Biochemist: The target is the rRNA maturation RNase YbeY from Candidatus Berkelbacteria.

Target sequence: MGCVKNCKRKTFVIRLKNLSTIKLDEKILYRFSKQIIDKSYHVEIIFVNKKKIKILNQKYRNLNQETDILTFTDEKKDSLHQIIICPEIAEKNSHQYNNNFEKELELLIFHGLQHIIGKHHL

Starting minibinder: MTMEDIRALAELYALGFEAIREGKSLAEARREARRVIDRLPPATRRAVMRFLRRRGDDITLYLLSVLQ

Co-folded model of the target and the binder:
């Protein structure tokens, strides 16, 4: 009995998707993410533009505003969890807080992963 | 931020979520979080506190209230 497609969805710990127009060093961000979370989780980290994250924030939080990150976690630890990041806002924040852009993205990823871990740890 | 900063933050996050989940008293949560903070090098402590202040979400605000 073949389980190719279902097995593929359960074989990753971290998967990155850049749906924004900002160029990202996905290899560095992936490596950083793997240092934070273990093999028992399945997390998709999706980068989107300001328009898209505002729409998601309105739909799921009832907030008509931009945000740099949204985290979606399921009740079950072994389900697919999602972190949505707006790199345009992260870049703006990196200048405001005198931090480089890539480090700002790592901080957002860390924060999102900690929310997933905290929901399901213990 | 360094990996040392990240590890310290991870420990604080774990303590904070545990305290909320288990309904720990403020005194107990403070004691546990302060043990982590007090053993950190000064530069790490400053970086950790700077990060907590900027996020402004439920868990980081909780940790700030516990640590202050």
């Amino acid at each position: 009995m073949g389980c190719v497609k279902n097995c593929k969805r359960k074989t990753f710990v971290i998967r990155l998707k850049n749906l924004s127009t900002i160029k990202l060093d996905e290899k560095i961000l992936y490596r950083f993410s793997k240092q934070i979370i273990d093999k028992s989780y399945h997390v998709e980290i999706i980068f989107v533009n300001k328009k898209k994250i505002k729409i998601l924030n309105q739909k799921y939080r009832n907030l008509n505003q931009e945000t740099d990150i949204l985290t979606f976690t399921d009740e079950k630890k072994d389900s697919l969890h999602q972190i949505i990041i707006c790199p345009e806002i992260a870049e703006k924040n990196s200048h405001q807080y005198n931090n480089n852009f890539e480090k700002e993205l790592e901080l957002l990823i860390f924060h999102g992963l900690q929310h997933i871990i905290g929901k399901h740890h213990l | 931020m360094t990996m040392e900063d990240i590890r310290a933050l991870a420990e604080l996050y774990a303590l904070g979520f545990e305290a909320i989940r288990e309904g720990k008293s403020l005194a107990e949560a403070r004691r546990e979080a302060r043990r982590v903070i007090d053993r950190l090098p000064p530069a790490t402590r400053r970086a950790v506190m700077r990060f907590l202040r900027r996020r402004g979400d439920d868990i980081t605000l909780y940790l700030l209230s516990v640590l202050q």

Structural biologist: All structures and binding effects here are predicted, not measured.

Biochemist: What happens when the binder takes E22Y and I59V?

Structural biologist: Predicted binding is weaker, so the starting design remains the incumbent, our best so far. Binder Glu22 has no stable partner, while Ile59, in helix 4, rests against target His115. Valine may reach it less well, but the mutant has no reliable pose, and either mutation could be responsible.

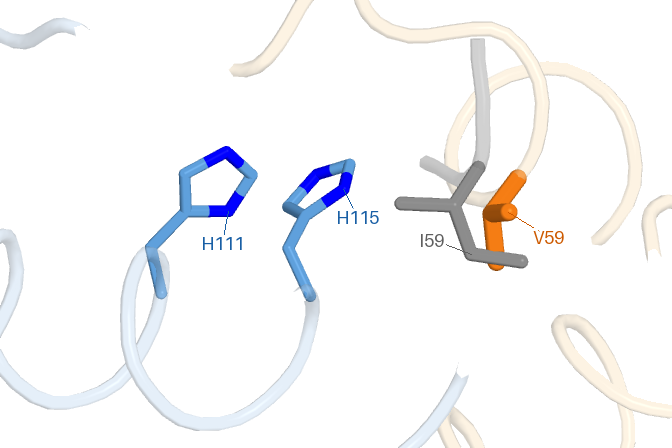
I59V overlaid on the earlier pose near target His111 and His115, with the old side chain gray, the new one orange and target residues blue. Each close-up shows one of several predicted models, with close polar atoms joined by dashes; the discussion ignores those that don't recur across predictions.

Biochemist: What about A27E, in helix 2?

Structural biologist: It is predicted to be neutral, and the incumbent stays. Neither alanine nor glutamate keeps contact with the target, which probably explains why the added charge matters little.

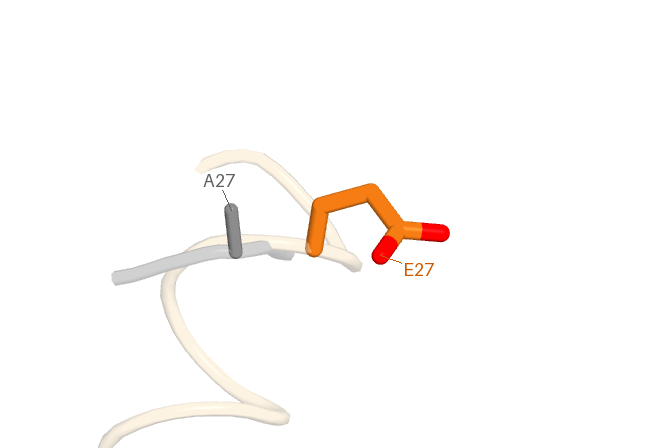
A27E, with no target residue near enough to draw.

Biochemist: And F17I with R21G, both in helix 1?

Structural biologist: That is a large predicted loss, with no dependable placement. Binder Phe17 lies against target His115 and Gly118, while binder Arg21 hydrogen-bonds to the backbone of target Gly118 and His121 and touches Leu122. Losing both the flat ring and the long hydrogen-bond donor plausibly loosens this end of the helix.

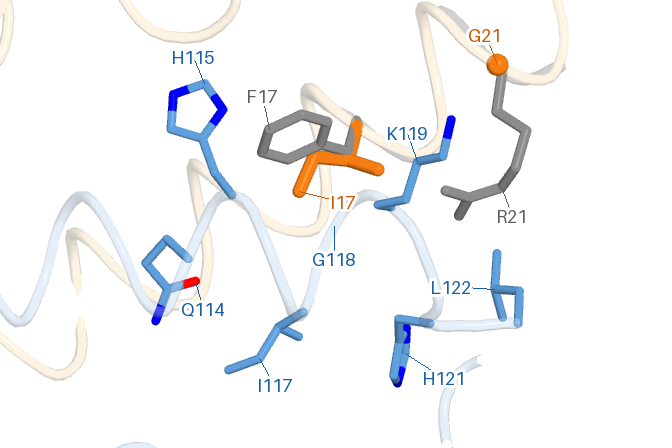
F17I and R21G overlaid on the earlier pose, near target His115, Gly118, His121 and Leu122.

Biochemist: How does F17N with R54Y fare?

Structural biologist: Predicted affinity is much lower. Binder Arg54, in helix 3, leans on target Tyr97 and forms a salt bridge with Glu104. Tyrosine cannot supply that charge, and asparagine lacks the broad surface of Phe17. Either could matter, since the mutant's pose is uncertain.

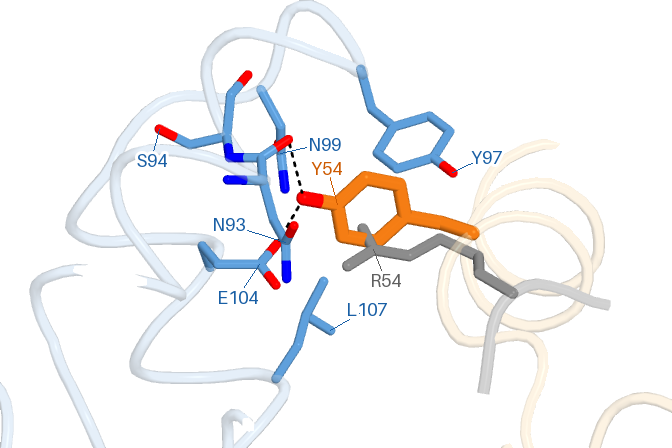
R54Y beside target Tyr97, Glu104 and Leu107.

Biochemist: What do A10E and R50Q do?

Structural biologist: They bring a predicted gain, and this mutant becomes the incumbent. Binder Glu10, in helix 1, touches target Phe110 as alanine does, and position 50, in helix 3, has no lasting contact before or after. The contacts don't explain the gain or assign it to either mutation.

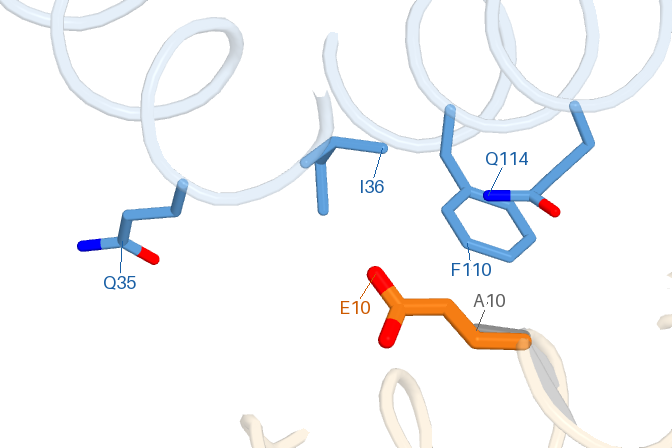
A10E near target Gln35, Ile36, Phe110 and Gln114.

Biochemist: Suppose we add Y13S and F51S.

Structural biologist: Predicted binding is far weaker, and no clear pose emerges. Binder Tyr13, in helix 1, sits against target Phe110, His111 and Gln114 and hydrogen-bonds to His111. Binder Phe51, in helix 3, covers target Leu107 and Phe110. Two small serines probably leave much of that surface bare.

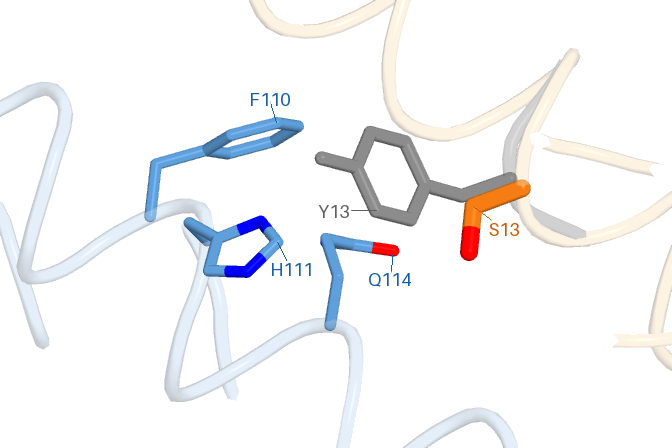
Y13S overlaid on the earlier pose, with target Phe110, His111 and Gln114.

Biochemist: And I6L alone?

Structural biologist: Predicted binding is much stronger, so Leu6 joins the incumbent. In helix 1, binder Ile6 touches target Phe110, whereas leucine also reaches Phe32, a contact that isoleucine makes in the starting design. The two are the same size, but leucine branches farther from the backbone, which may suit both the helix and these aromatic rings.

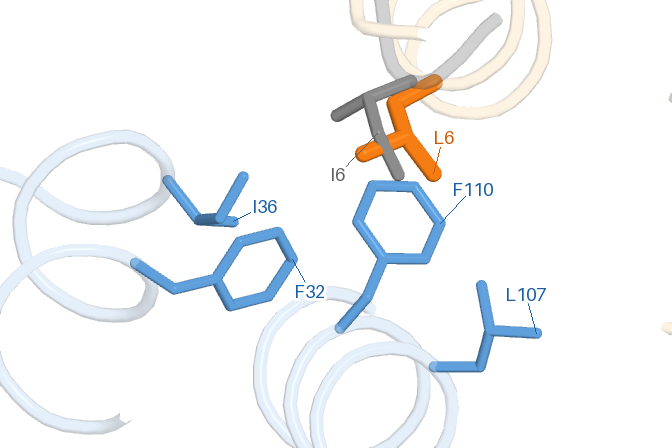
I6L among target Phe32, Ile36, Leu107 and Phe110.

Biochemist: What comes of F51E and R55H, both in helix 3?

Structural biologist: The pair is predicted to be beneficial, and both are carried forward. Binder Glu51 keeps phenylalanine's contact with target Leu107 and adds packing and a hydrogen bond to His111. Binder His55 still touches that histidine but gives up arginine's salt bridge to target Asp68. Binder Asp57 also settles against target His115. Better polar pairing around the histidines may outweigh the lost bridge, though neither mutation is tested alone.

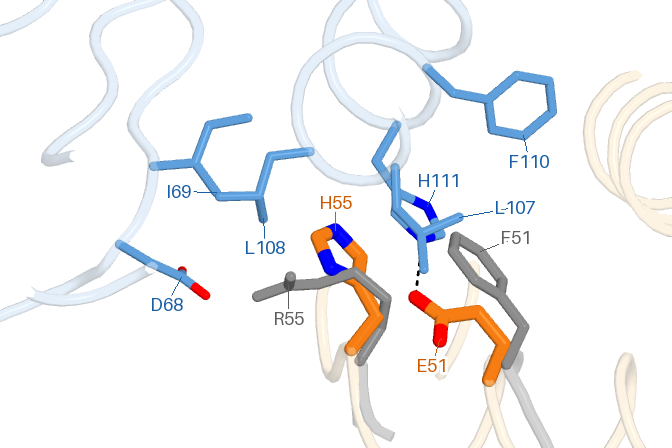
F51E and R55H near target Asp68, Leu107 and His111.

Biochemist: How about D58R with I59Y, in helix 4?

Structural biologist: Predicted affinity falls sharply. Binder Asp58 only grazes target His115, while Ile59 sits against it. The reversed charge or the bulky ring could disturb that region, but there is no trustworthy pose to say which.

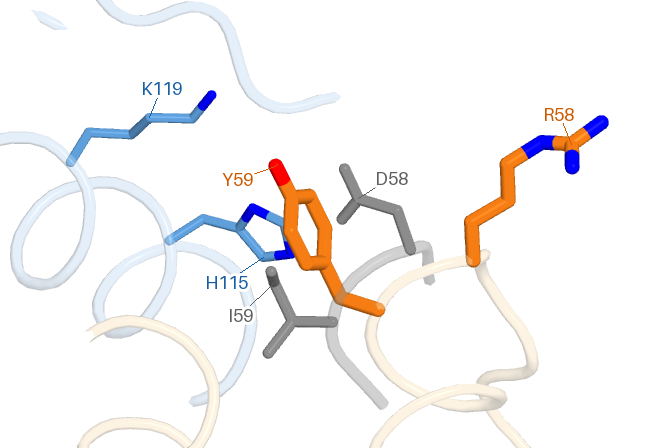
D58R and I59Y overlaid on the earlier pose, beside target His115 and Lys119.

Biochemist: And Y13I with D57G?

Structural biologist: They are predicted to be strongly deleterious. In the incumbent, Tyr13 spans target Phe110, His111, Gln114 and His115, and the binder's loop residue Asp57 hydrogen-bonds to His115. Neither replacement holds a contact, and the binder sits differently, suggesting that one or both original residues help set its orientation.

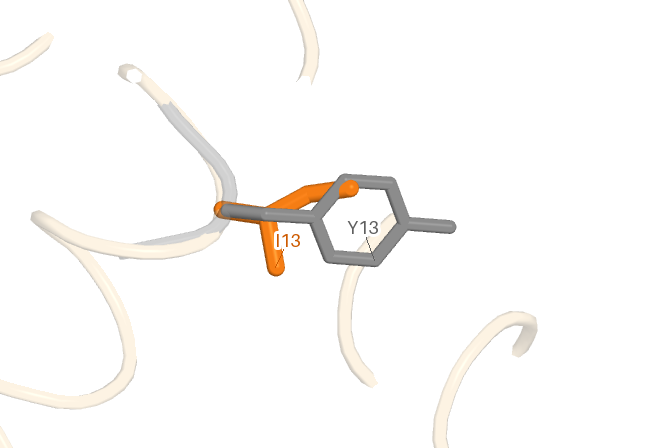
Y13I with the old binder overlaid on the new pose and no target residue near enough to draw.

Biochemist: What do Y13H and F17W give?

Structural biologist: A large predicted loss, without a credible pose. Histidine is shorter than binder Tyr13 and may miss its hydrogen bond to target His111. Tryptophan may be too big where binder Phe17 meets target His115, Gly118 and Lys119. Simply keeping rings at both positions seems insufficient.

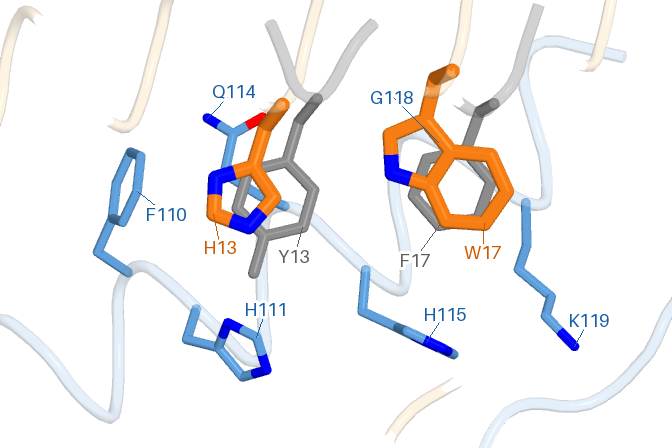
Y13H and F17W near target Phe110, His111, His115 and Gly118.

Biochemist: What if E51R is paired with I59V?

Structural biologist: Predicted binding is much weaker, and the placement is unresolved. Arginine puts a long cation where binder Glu51 hydrogen-bonds to target His111, while valine trims the side chain facing target His115. Contacts with both histidines may suffer.

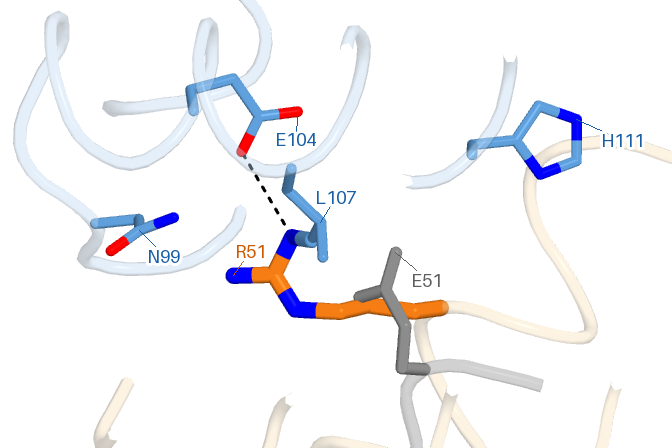
E51R near target Glu104, Leu107 and His111.

Biochemist: And R21M with E51M?

Structural biologist: Predicted affinity is far lower. Binder Met21 trades arginine's faint contact with target Gly118 and His121 for Leu122. Binder Met51 touches target Leu107, Leu108 and His111 but lacks the hydrogen bond. The binder also shifts: its Met1, Leu6 and Phe17 pick up target Phe32, Ile36 and Gln114, respectively, while its Glu10 leaves Gln114 and its Phe17 leaves His115 and Lys119. The new, mostly hydrophobic contacts apparently fail to compensate.

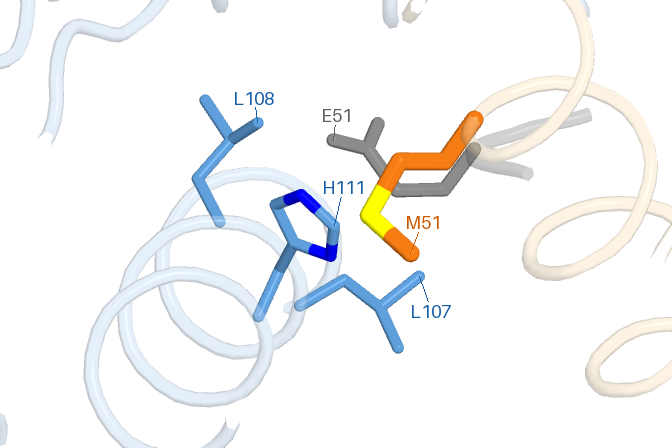
E51M with the old binder overlaid on the new pose, near target Leu107, Leu108 and His111.

Biochemist: How do L6W and F17D turn out?

Structural biologist: The predicted loss is large, and the mutant cannot be placed reliably. Tryptophan may crowd target Phe32 and Phe110, where binder Leu6 fits, and aspartate replaces the packing surface of binder Phe17 with a small charged group. Their effects can't be separated.

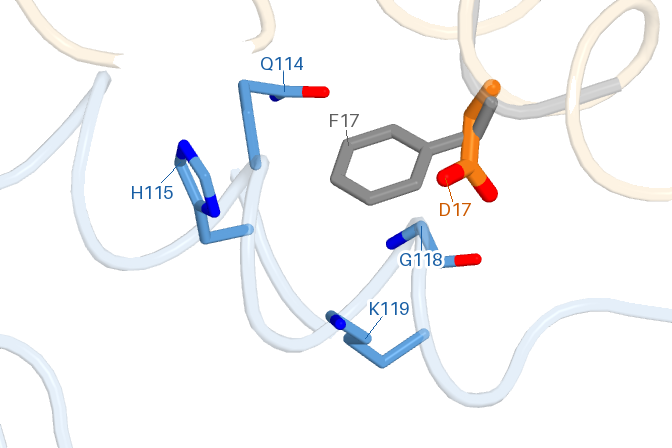
F17D overlaid on the earlier pose, near target His115, Gly118 and Lys119.

Biochemist: What about F17L by itself?

Structural biologist: It is predicted to be strongly deleterious, again with no settled pose. This isolates binder position 17. Leucine is hydrophobic too, so the surface formed by target His115, Gly118 and Lys119 seems to favor the phenyl ring's particular size and flatness. That also fits the mutants carrying isoleucine, asparagine, tryptophan or aspartate there.

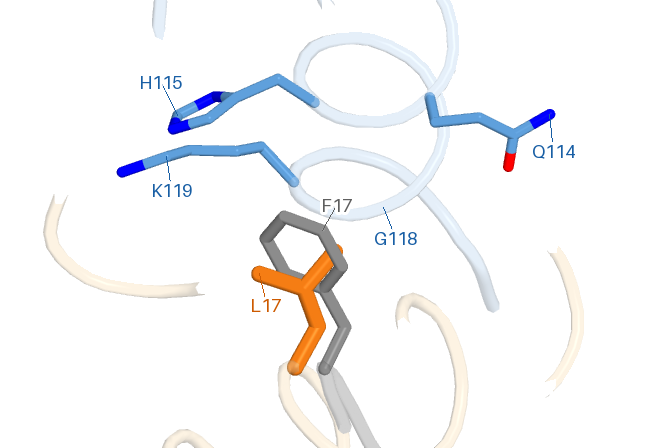
F17L beside target Gln114, His115, Gly118 and Lys119.

Biochemist: And I59V by itself?

Structural biologist: Predicted binding is weaker, so Ile59 stays. One carbon smaller, valine only brushes target His115. Binder Glu10 loses target Phe110, and binder Glu51 loses its packing and hydrogen bond with target His111. A new salt bridge from binder Arg54 to target Asp68 and a hydrogen bond from binder Asp57 to His111 apparently don't make up for that. The predicted loss is larger when E51R accompanies I59V, which suggests that the arginine does harm of its own.

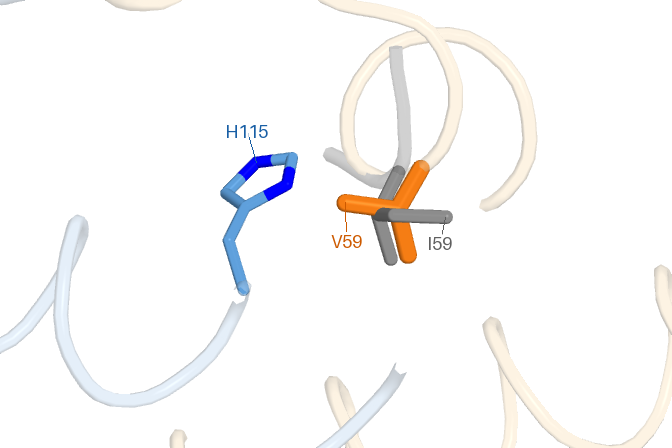
I59V beside target His115.

Biochemist: Which design is best overall?

Structural biologist: The incumbent carrying I6L, A10E, R50Q, F51E and R55H. Its predicted binding is far stronger than the starting design's, and its interface is modelled with confidence.

Final sequence: MTMEDLRALEELYALGFEAIREGKSLAEARREARRVIDRLPPATRRAVMQELRRHGDDITLYLLSVLQ

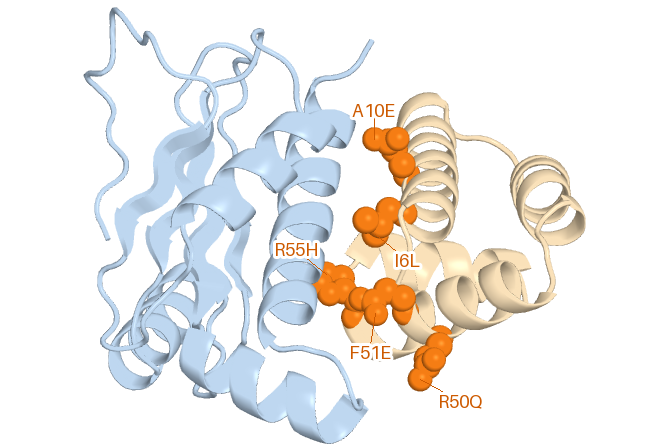
The final complex, with the target pale blue, the binder pale orange and side chains that differ from the start as orange spheres.

Biochemist: So what does this target want from a binder?

Structural biologist: The predictions favor hydrophobic cover for target Phe32, Leu107 and Phe110, supplied by binder Met1, Leu6 and Leu9, with leucine at position 6 the clearest single improvement. Farther along helix 1, they favor Phe17 against target His115, Gly118 and Lys119. They also favor binder Tyr13, which combines packing with a hydrogen bond to target His111, although it is only ever changed alongside another residue.

Around target His111 and His115, the favored design offers hydrogen bonds from Glu51 and Asp57 and packing from His55 and Ile59, while its Arg54 pairs with target Glu104. Of these, only Ile59 is tested alone. The predictions argue against replacing Phe17, shortening Ile59 or putting arginine at position 51 and, more tentatively, against adding bulky rings at positions 6 and 59 or giving up the hydrogen bonds to those two histidines.